# Fitting a helical minibinder to a Bro-N domain

A phenylalanine projects from a strand of the target, a bacterial Bro-N domain-containing protein, and the third helix of an 85-residue minibinder rests against its ring. The binder's second helix lies alongside, facing the target's last helix.

Target sequence: MVDKPNKLIVFQSKEIRRIWHEDEWYYSVVDIVAALTDSTNPRDYWYKMKIRVKEEDGFEPSTVCRQLKVEAPDGKMRATDCSNTEGVLRIIQ

Starting binder: VSLGERKIAKIFKRQKKKIIKENKKNYKKGKRLYRRAMKEFAKALRRFKRSGGSKEEEDSFLYYLILYTKAMRKTLKEFKKAEKQ

Structure prediction before any mutation:
């Protein structure tokens, strides 16, 4: 079996986790939000962002996200919202 | 309140309104440029994928997408902050 290892993208000293899924890279959305906003609480920012985007634009972010397991800081694999590059573009607009 | 103080207050109000109006115009223009940039990124991504583009190069695309989006959001925040004053 040939698996692509999970990799990190480093953006201005912030790590963005990714996982290979369905023949493309999916990126942790919370990590994207952390890199984009410099928020000290990016999980809370993402939660509020999902609500705002749905209420204001009628767009539900779950339509472009997958719950995929990525390595958490404690070394355990945990499911989190992940999206491919197209989905990221849709989310951050 | 003296007549002189009343005149100064009117001038201050007038200048404040002028500054707010100019910053609102810049914020509106900045939002249009932001949306245009997002459309161009989406077009570039679709062309890249359609041509059988490298999956390894998609990380570079994401990196620059975040870099430019972050810079544009910073600029829009400054215009919006100035608009409220």
């Amino acid at each position: 079996m040939v698996d692509k290892p999970n990799k990190l993208i480093v953006f201005q000293s912030k790590e963005i986790r990714r996982i290979w899924h369905e023949d493309e890279w999916y990126y942790s959305v919370v990590d994207i939000v952390a890199a984009l906003t410099d928020s000290t609480n990016p999980r809370d920012y993402w939660y509020k962002m999902k609500i705002r985007v749905k209420e204001e634009d009628g767009f539900e972010p779950s339509t472009v996200c997958r719950q995929l397991k990525v390595e958490a800081p404690d070394g355990k694999m945990r499911a989190t919202d992940c999206s491919n590059t197209e989905g990221v573009l849709r989310i951050i607009q | 309140v003296s007549l002189g103080e009343r005149k100064i207050a009117k001038i201050f109000k007038r200048q404040k309104k002028k500054i707010i109006k100019e910053n609102k115009k810049n914020y509106k223009k900045g939002k249009r440029l932001y949306r245009r940039a997002m459309k161009e990124f989406a077009k570039a991504l679709r062309r890249f994928k359609r041509s059988g583009g490298s999956k390894e190069e998609e990380d570079s695309f994401l990196y620059y997408l975040i870099l430019y989006t972050k810079a544009m959001r910073k600029t829009l925040k400054e215009f919006k902050k100035a608009e409220k004053q």

All structures and binding outcomes here come from computation, and none has been measured. Each variant is compared with the parent sequence, the best design up to that point. Changed residues always belong to the binder, and the partners they touch to the target.

## The third helix and the target's strands

The first variant is Asp59→Glu/Leu67→Val/Lys70→Phe. Asp59 forms a salt bridge with target Arg18, Leu67 and Lys70 lean on Phe11, and Lys70 also bonds to Gln12, Asp38 and the Ala35 backbone. Predicted binding is far weaker, with no reliable placement of the binder. Phenylalanine cannot make lysine's polar bonds, though any of the changes could be responsible.

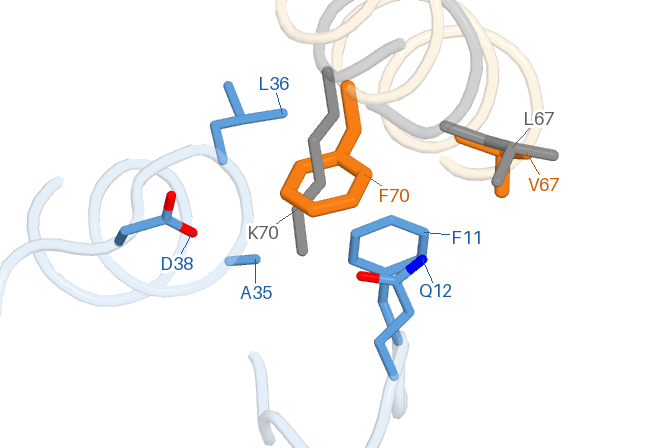
Lys70→Phe and Leu67→Val near target Phe11, Gln12 and Asp38, with old side chains gray, new ones orange and target residues blue. Each close-up shows one of several predicted models, with close polar atoms joined by dashes; the discussion ignores those that don't recur across predictions.

In Leu45→Asp/Lys55→Phe/Phe61→Tyr, the original leucine touches target Thr85, Glu86 and Leu89, the lysine Trp20 and Asp23, and the phenylalanine Thr85. This variant ranks lower, and its docking is uncertain. One possible cost is an aspartate facing the like charge of Glu86.

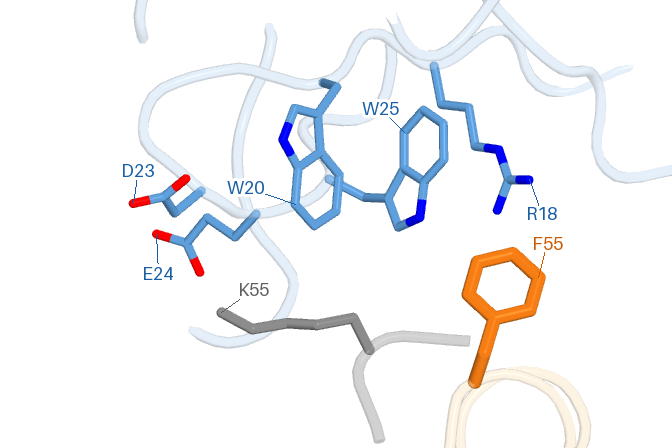
Lys55→Phe near target Trp20 and Asp23, with the variant overlaid on the parent's pose.

Glu56→Asn/Glu58→Ala/Asp59→Glu alters an acidic cluster: Glu56 grazes target Lys4, Glu58 sits by Glu24 and Thr85, and Asp59 bonds to Arg18 and Tyr27. Computed binding goes down sharply, and no convincing complex forms. Glu59 recurs from the first variant, hinting that extra length fits poorly here.

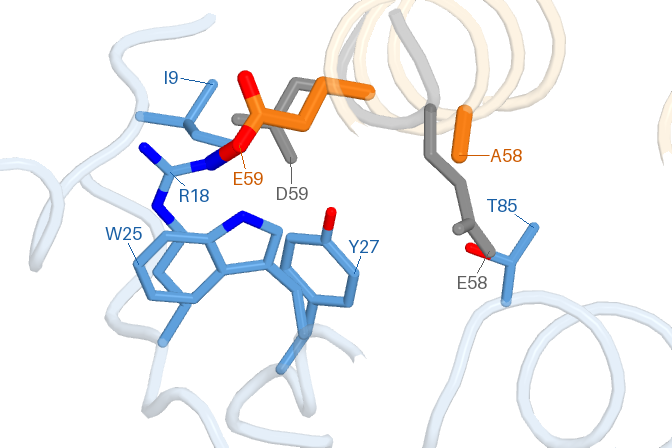
Asp59→Glu and Glu58→Ala beside target Arg18, Tyr27 and Thr85.

Asp59→Ala, on its own, replaces that same partner of Arg18 and Tyr27. The change is predicted to be advantageous and enters the parent sequence. Alanine only brushes those residues, so the salt bridge may not have repaid the cost of crowding a charged group into the interface, away from water.

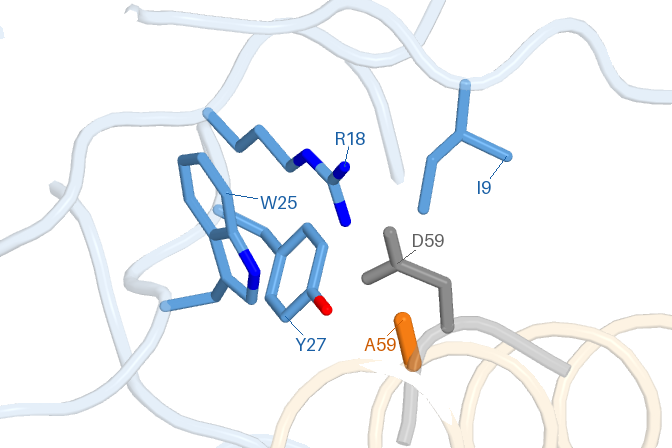
Asp59→Ala facing target Arg18, Trp25 and Tyr27.

Next comes Met38→Leu/Glu56→Gln/Leu62→Gln. Met38 rests on target Ile92 and Gln93, Glu56 has no regular partner, and Leu62 sits against Tyr27 and Val88. The calculation strongly disfavors the variant and cannot place it reliably. A polar amide at the greasy site of Leu62 is a plausible cause.

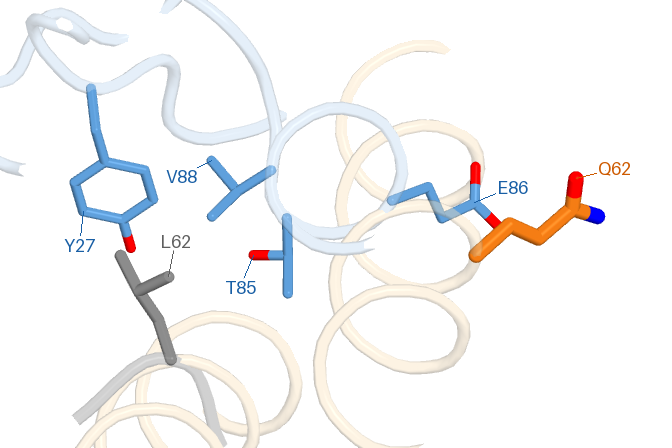
Leu62→Gln near target Tyr27 and Val88, with the variant overlaid on the parent's pose.

Tyr34→Phe/Ala59→Met/Arg73→Val changes the new alanine and the residues that hydrogen-bond to the target's Ile92 backbone and Tyr45, respectively. It ranks far lower, with no dependable binding mode. Neither Phe34 nor Val73 can supply those side-chain bonds, and methionine may be too large for position 59.

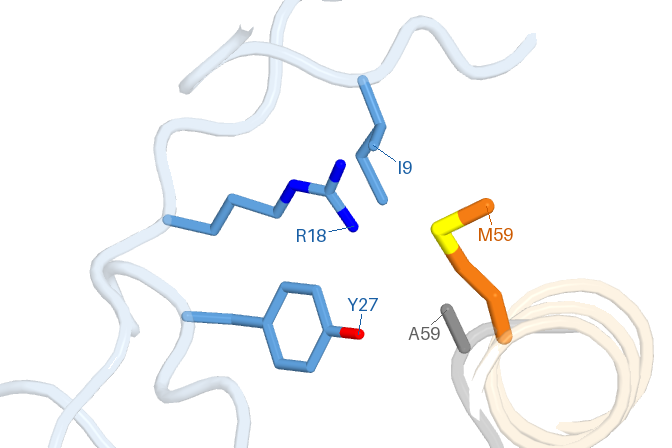
Ala59→Met beside target Ile9, Arg18 and Tyr27.

## Around the tryptophans and Leu36

In Glu22→Ala/Lys39→Arg/Glu58→Gln, only Glu58 starts with a steady neighbor, the similarly charged target Glu24. Computed binding goes up, and all three changes carry forward. Gln58 now lies against Trp20, and binder Lys55 gains packing and a backbone hydrogen bond with Trp25. Relief of charge repulsion is the likeliest reason, although no variant isolates it.

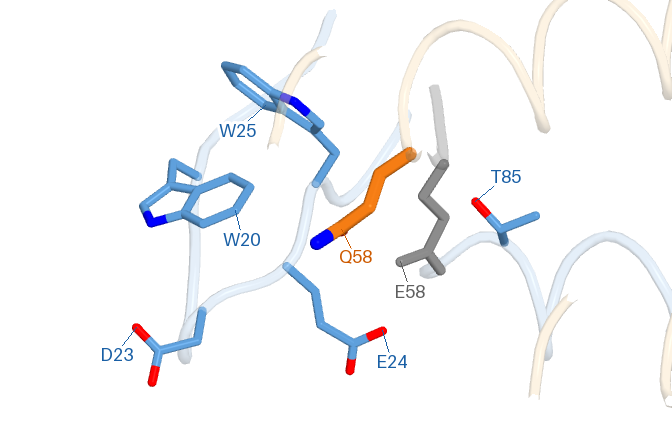
Glu58→Gln among target Trp20, Glu24 and Trp25.

Glu56→Phe replaces a residue that just grazes target Met1. Predicted binding is weaker. The ring finds no lasting partner, and binder Gln58 leaves Trp20, though binder Arg46 gains a salt bridge to Glu86. A hydrophobic group with nothing to cover probably offers little.

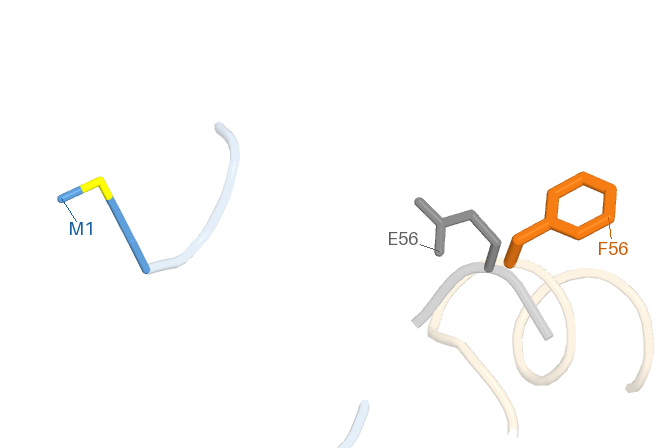
Glu56→Phe near target Met1.

Ala59→Ser/Ile66→Leu/Thr69→Val spans the third helix. Ala59 skims target Arg18, Trp25 and Tyr27, Ile66 touches Phe11, and Thr69 meets Leu36 and Ile92. The calculation favors this variant, making it the parent sequence. Ser59 hydrogen-bonds to Arg18 and Trp25, Leu66 reaches Leu36 as well as Phe11, and Val69 keeps threonine's partners without pressing a hydroxyl against them. Each could contribute.

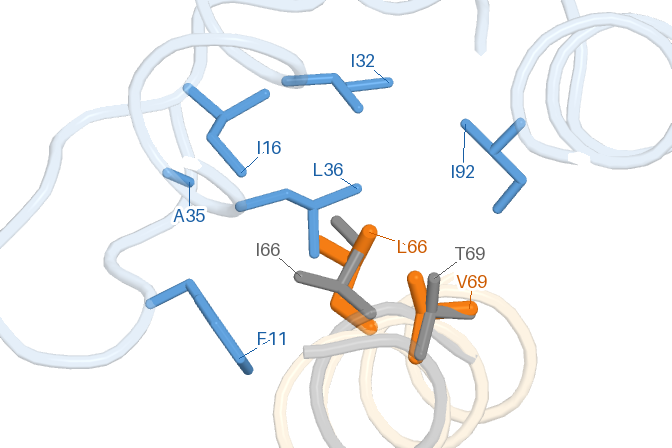
Ile66→Leu and Thr69→Val against target Phe11, Leu36 and Ile92.

## The middle of the interface and its flanks

Leu45→Phe/Leu62→Asp/Leu67→Lys replaces leucines that touch target Thr85 and Glu86, Tyr27 and Val88, and Phe11, respectively. It is predicted to be severely damaging, and the binder's position becomes uncertain. Putting charges on hydrophobic surfaces probably costs the most.

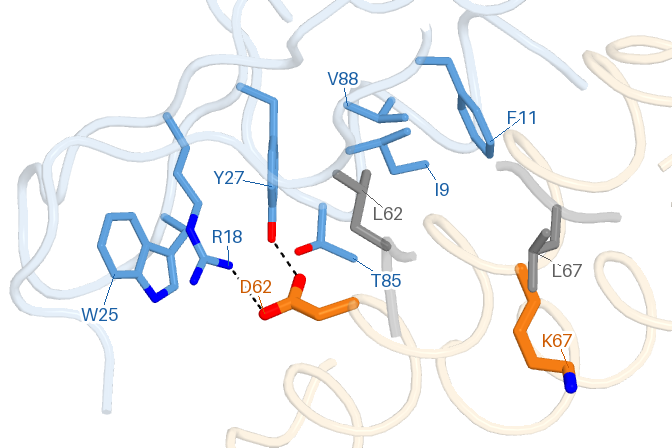
Leu62→Asp and Leu67→Lys near target Phe11, Tyr27 and Val88.

Lys7→Leu/Leu45→Phe/Leu67→Lys repeats two of those changes and adds one at a first-helix residue with no steady contact. The variant ranks lower. Lys67 still touches Phe11, but binder Leu7, Ile8 and Ile11 now meet target Leu89, Phe45 has no partner, and binder Tyr34 loses Ile92 and Gln93. The new leucine may draw the binder into a poorer orientation.

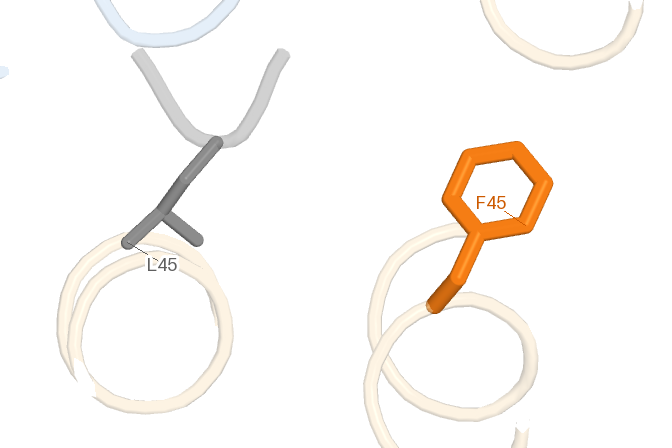
Leu45→Phe, with the old binder overlaid on the new pose and no target residue close enough to draw.

With Tyr34→Phe/Lys55→Leu/Leu62→Asn, the affected contacts are target Ile92 and Gln93 for the tyrosine, Trp20 and Trp25 for the lysine, and Tyr27 and Val88 for the leucine. Computed binding falls steeply, leaving no trustworthy arrangement. A polar residue at 62 is again a suspect, as is the missing hydroxyl at 34.

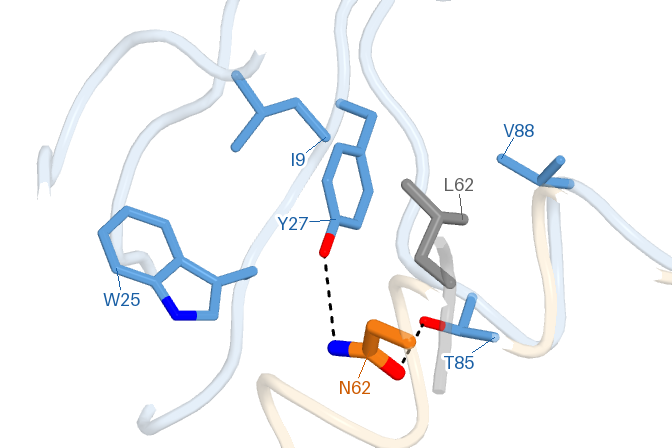
Leu62→Asn beside target Tyr27, Thr85 and Val88.

Ala42→Leu/Lys70→Tyr/Arg73→Val starts from an alanine grazing target Leu89, a lysine lying across Phe11 and Leu36 while bonding to the Ala35 backbone, and an arginine bonded to the Leu36 backbone. Predicted binding is much weaker. Leu42 reaches Glu86 and Tyr70 covers Phe11, Gln12 and Leu36, but Val73 hardly reaches Leu36. Both backbone bonds disappear, and the new packing may not compensate.

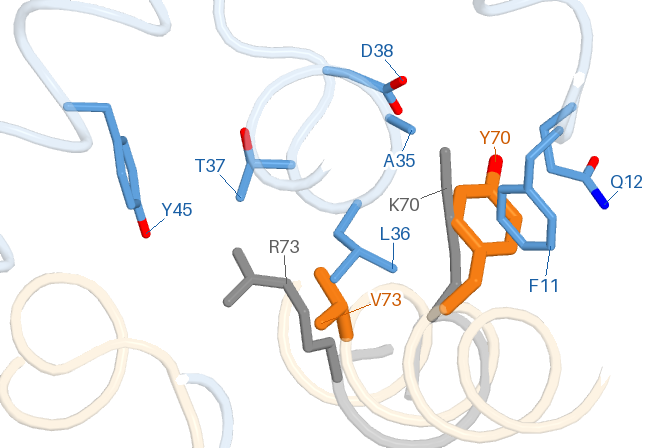
Lys70→Tyr and Arg73→Val around target Phe11, Ala35 and Leu36.

Ala42→Leu/Leu62→Phe/Leu65→Gly redistributes bulk. Ala42 lies near target Leu89, Leu62 on Tyr27 and Val88, and Leu65 on Leu89 and Ile92. The calculation disfavors it. Leu42 meets Glu86 and Leu89, and Phe62 extends to Ile9, Ile16 and Ile32, but Gly65 offers almost no contact and binder Tyr34 loses its hydrogen bond. Glycine, which also tends to loosen helices, may outweigh the gains.

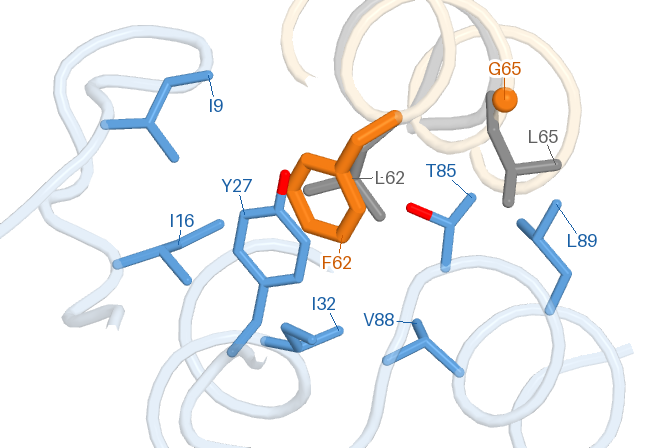
Leu62→Phe and Leu65→Gly among target Ile16, Tyr27, Ile32 and Leu89.

## From the target's last helix to Tyr27

In Lys13→Arg/Leu45→Phe/Arg73→Phe, Lys13 has no regular partner, Leu45 touches target Thr85 and Glu86, and Arg73 bonds to the Leu36 backbone. The variant ranks higher and becomes the parent sequence. Phe45 keeps leucine's partners, Phe73 rests on Leu36, and binder Leu62 reaches Ile32. Unlike valine, a ring at 73 may be large enough to replace a hydrogen bond with packing, though the credit cannot be divided among the changes.

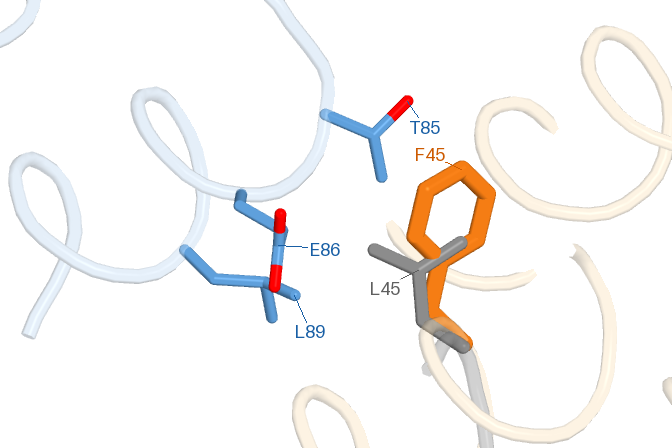
Leu45→Phe by target Thr85, Glu86 and Leu89.

Met38→Val shortens a side chain lying on target Ile92 and Gln93. Computed binding goes down. Valine keeps Gln93 but trades Ile92 for Leu89, and binder Leu62 slips off Ile32. Methionine's flexible reach seems to suit this spot better.

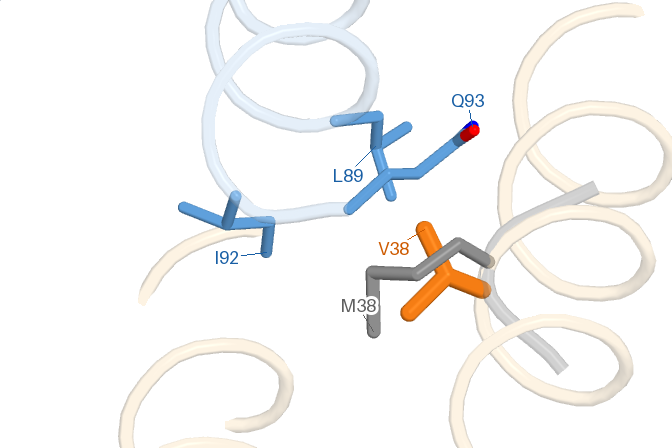
Met38→Val beside target Leu89, Ile92 and Gln93.

Met38→Val/Leu62→Asp/Leu67→Lys combines that change with replacements for the leucine on target Tyr27 and Ile32 and the leucine on Phe11. Predicted binding is far weaker, and no clear docking emerges. The drop exceeds that of Val38 alone, suggesting a further cost from one or both charges.

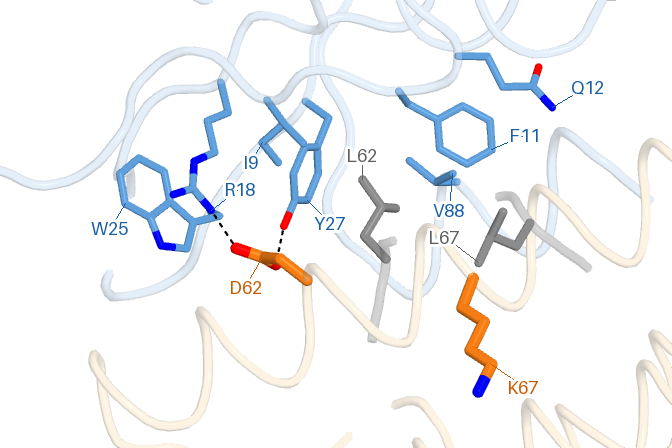
Leu62→Asp and Leu67→Lys near target Phe11, Arg18 and Tyr27.

Leu62→Asp alone changes just the contact with target Tyr27 and Ile32. It ranks far lower. Aspartate forms a salt bridge with Arg18 and a hydrogen bond with Tyr27, but the binder shifts, and its Tyr34 and Met38 lose hold of Ile92. The charge apparently finds polar partners at the expense of the wider fit.

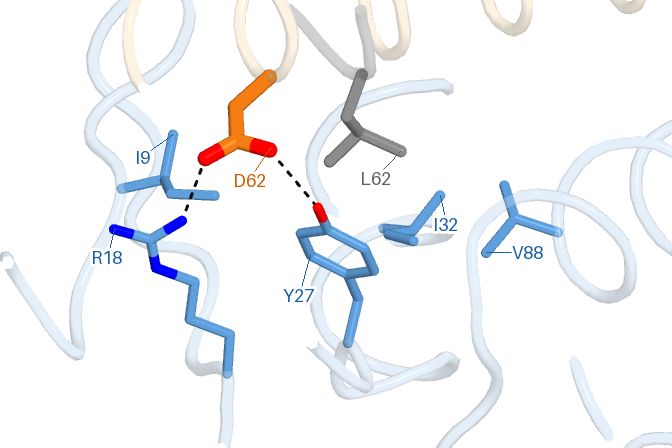
Leu62→Asp among target Arg18, Tyr27 and Ile32.

## The whole interface

The best design carries Lys13→Arg/Glu22→Ala/Lys39→Arg/Leu45→Phe/Glu58→Gln/Asp59→Ser/Ile66→Leu/Thr69→Val/Arg73→Phe. Its predicted binding is far stronger than the starting binder's, and its interface is modelled with confidence.

Final sequence: VSLGERKIAKIFRRQKKKIIKANKKNYKKGKRLYRRAMREFAKAFRRFKRSGGSKEEQSSFLYYLLLYVKAMFKTLKEFKKAEKQ

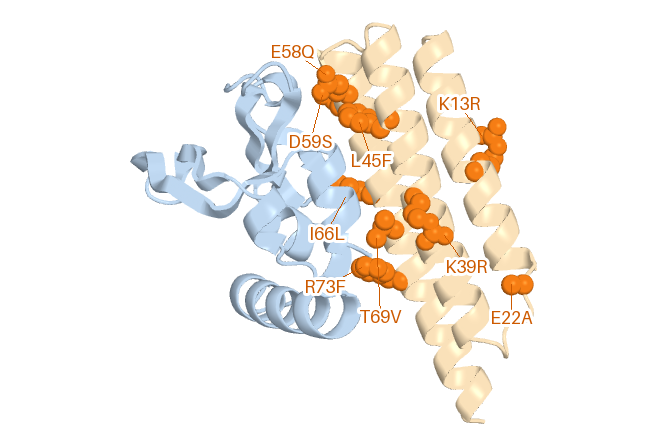
The final complex, with the target pale blue, the binder pale orange and side chains that differ from the start as orange spheres.

The predictions favor a hydrophobic stripe along the binder's third helix: Leu62 on target Tyr27 and Ile32, Leu65 on Leu89 and Ile92, Leu66 and Leu67 on Phe11, and Val69 and Phe73 on Leu36. From the second helix, Tyr34 and Met38 hold target Ile92 and Gln93, while a large nonpolar residue at 45 covers Thr85 and Glu86.

Around that stripe, the favored designs have a small, uncharged residue at binder position 59, neutral Gln58 beside target Glu24, Lys55 against the tryptophans, and Lys70 combining packing with hydrogen bonds. Many of these preferences come from grouped changes and remain tentative.

The calculations argue most clearly against aspartate at 62, and probably against other polar residues there. They also discourage valine at 38 and phenylalanine at 56 and, less directly, long side chains at 59 or glycine at 65. A salt bridge to target Arg18 looks tempting, but at both 59 and 62 a design without it ranks higher.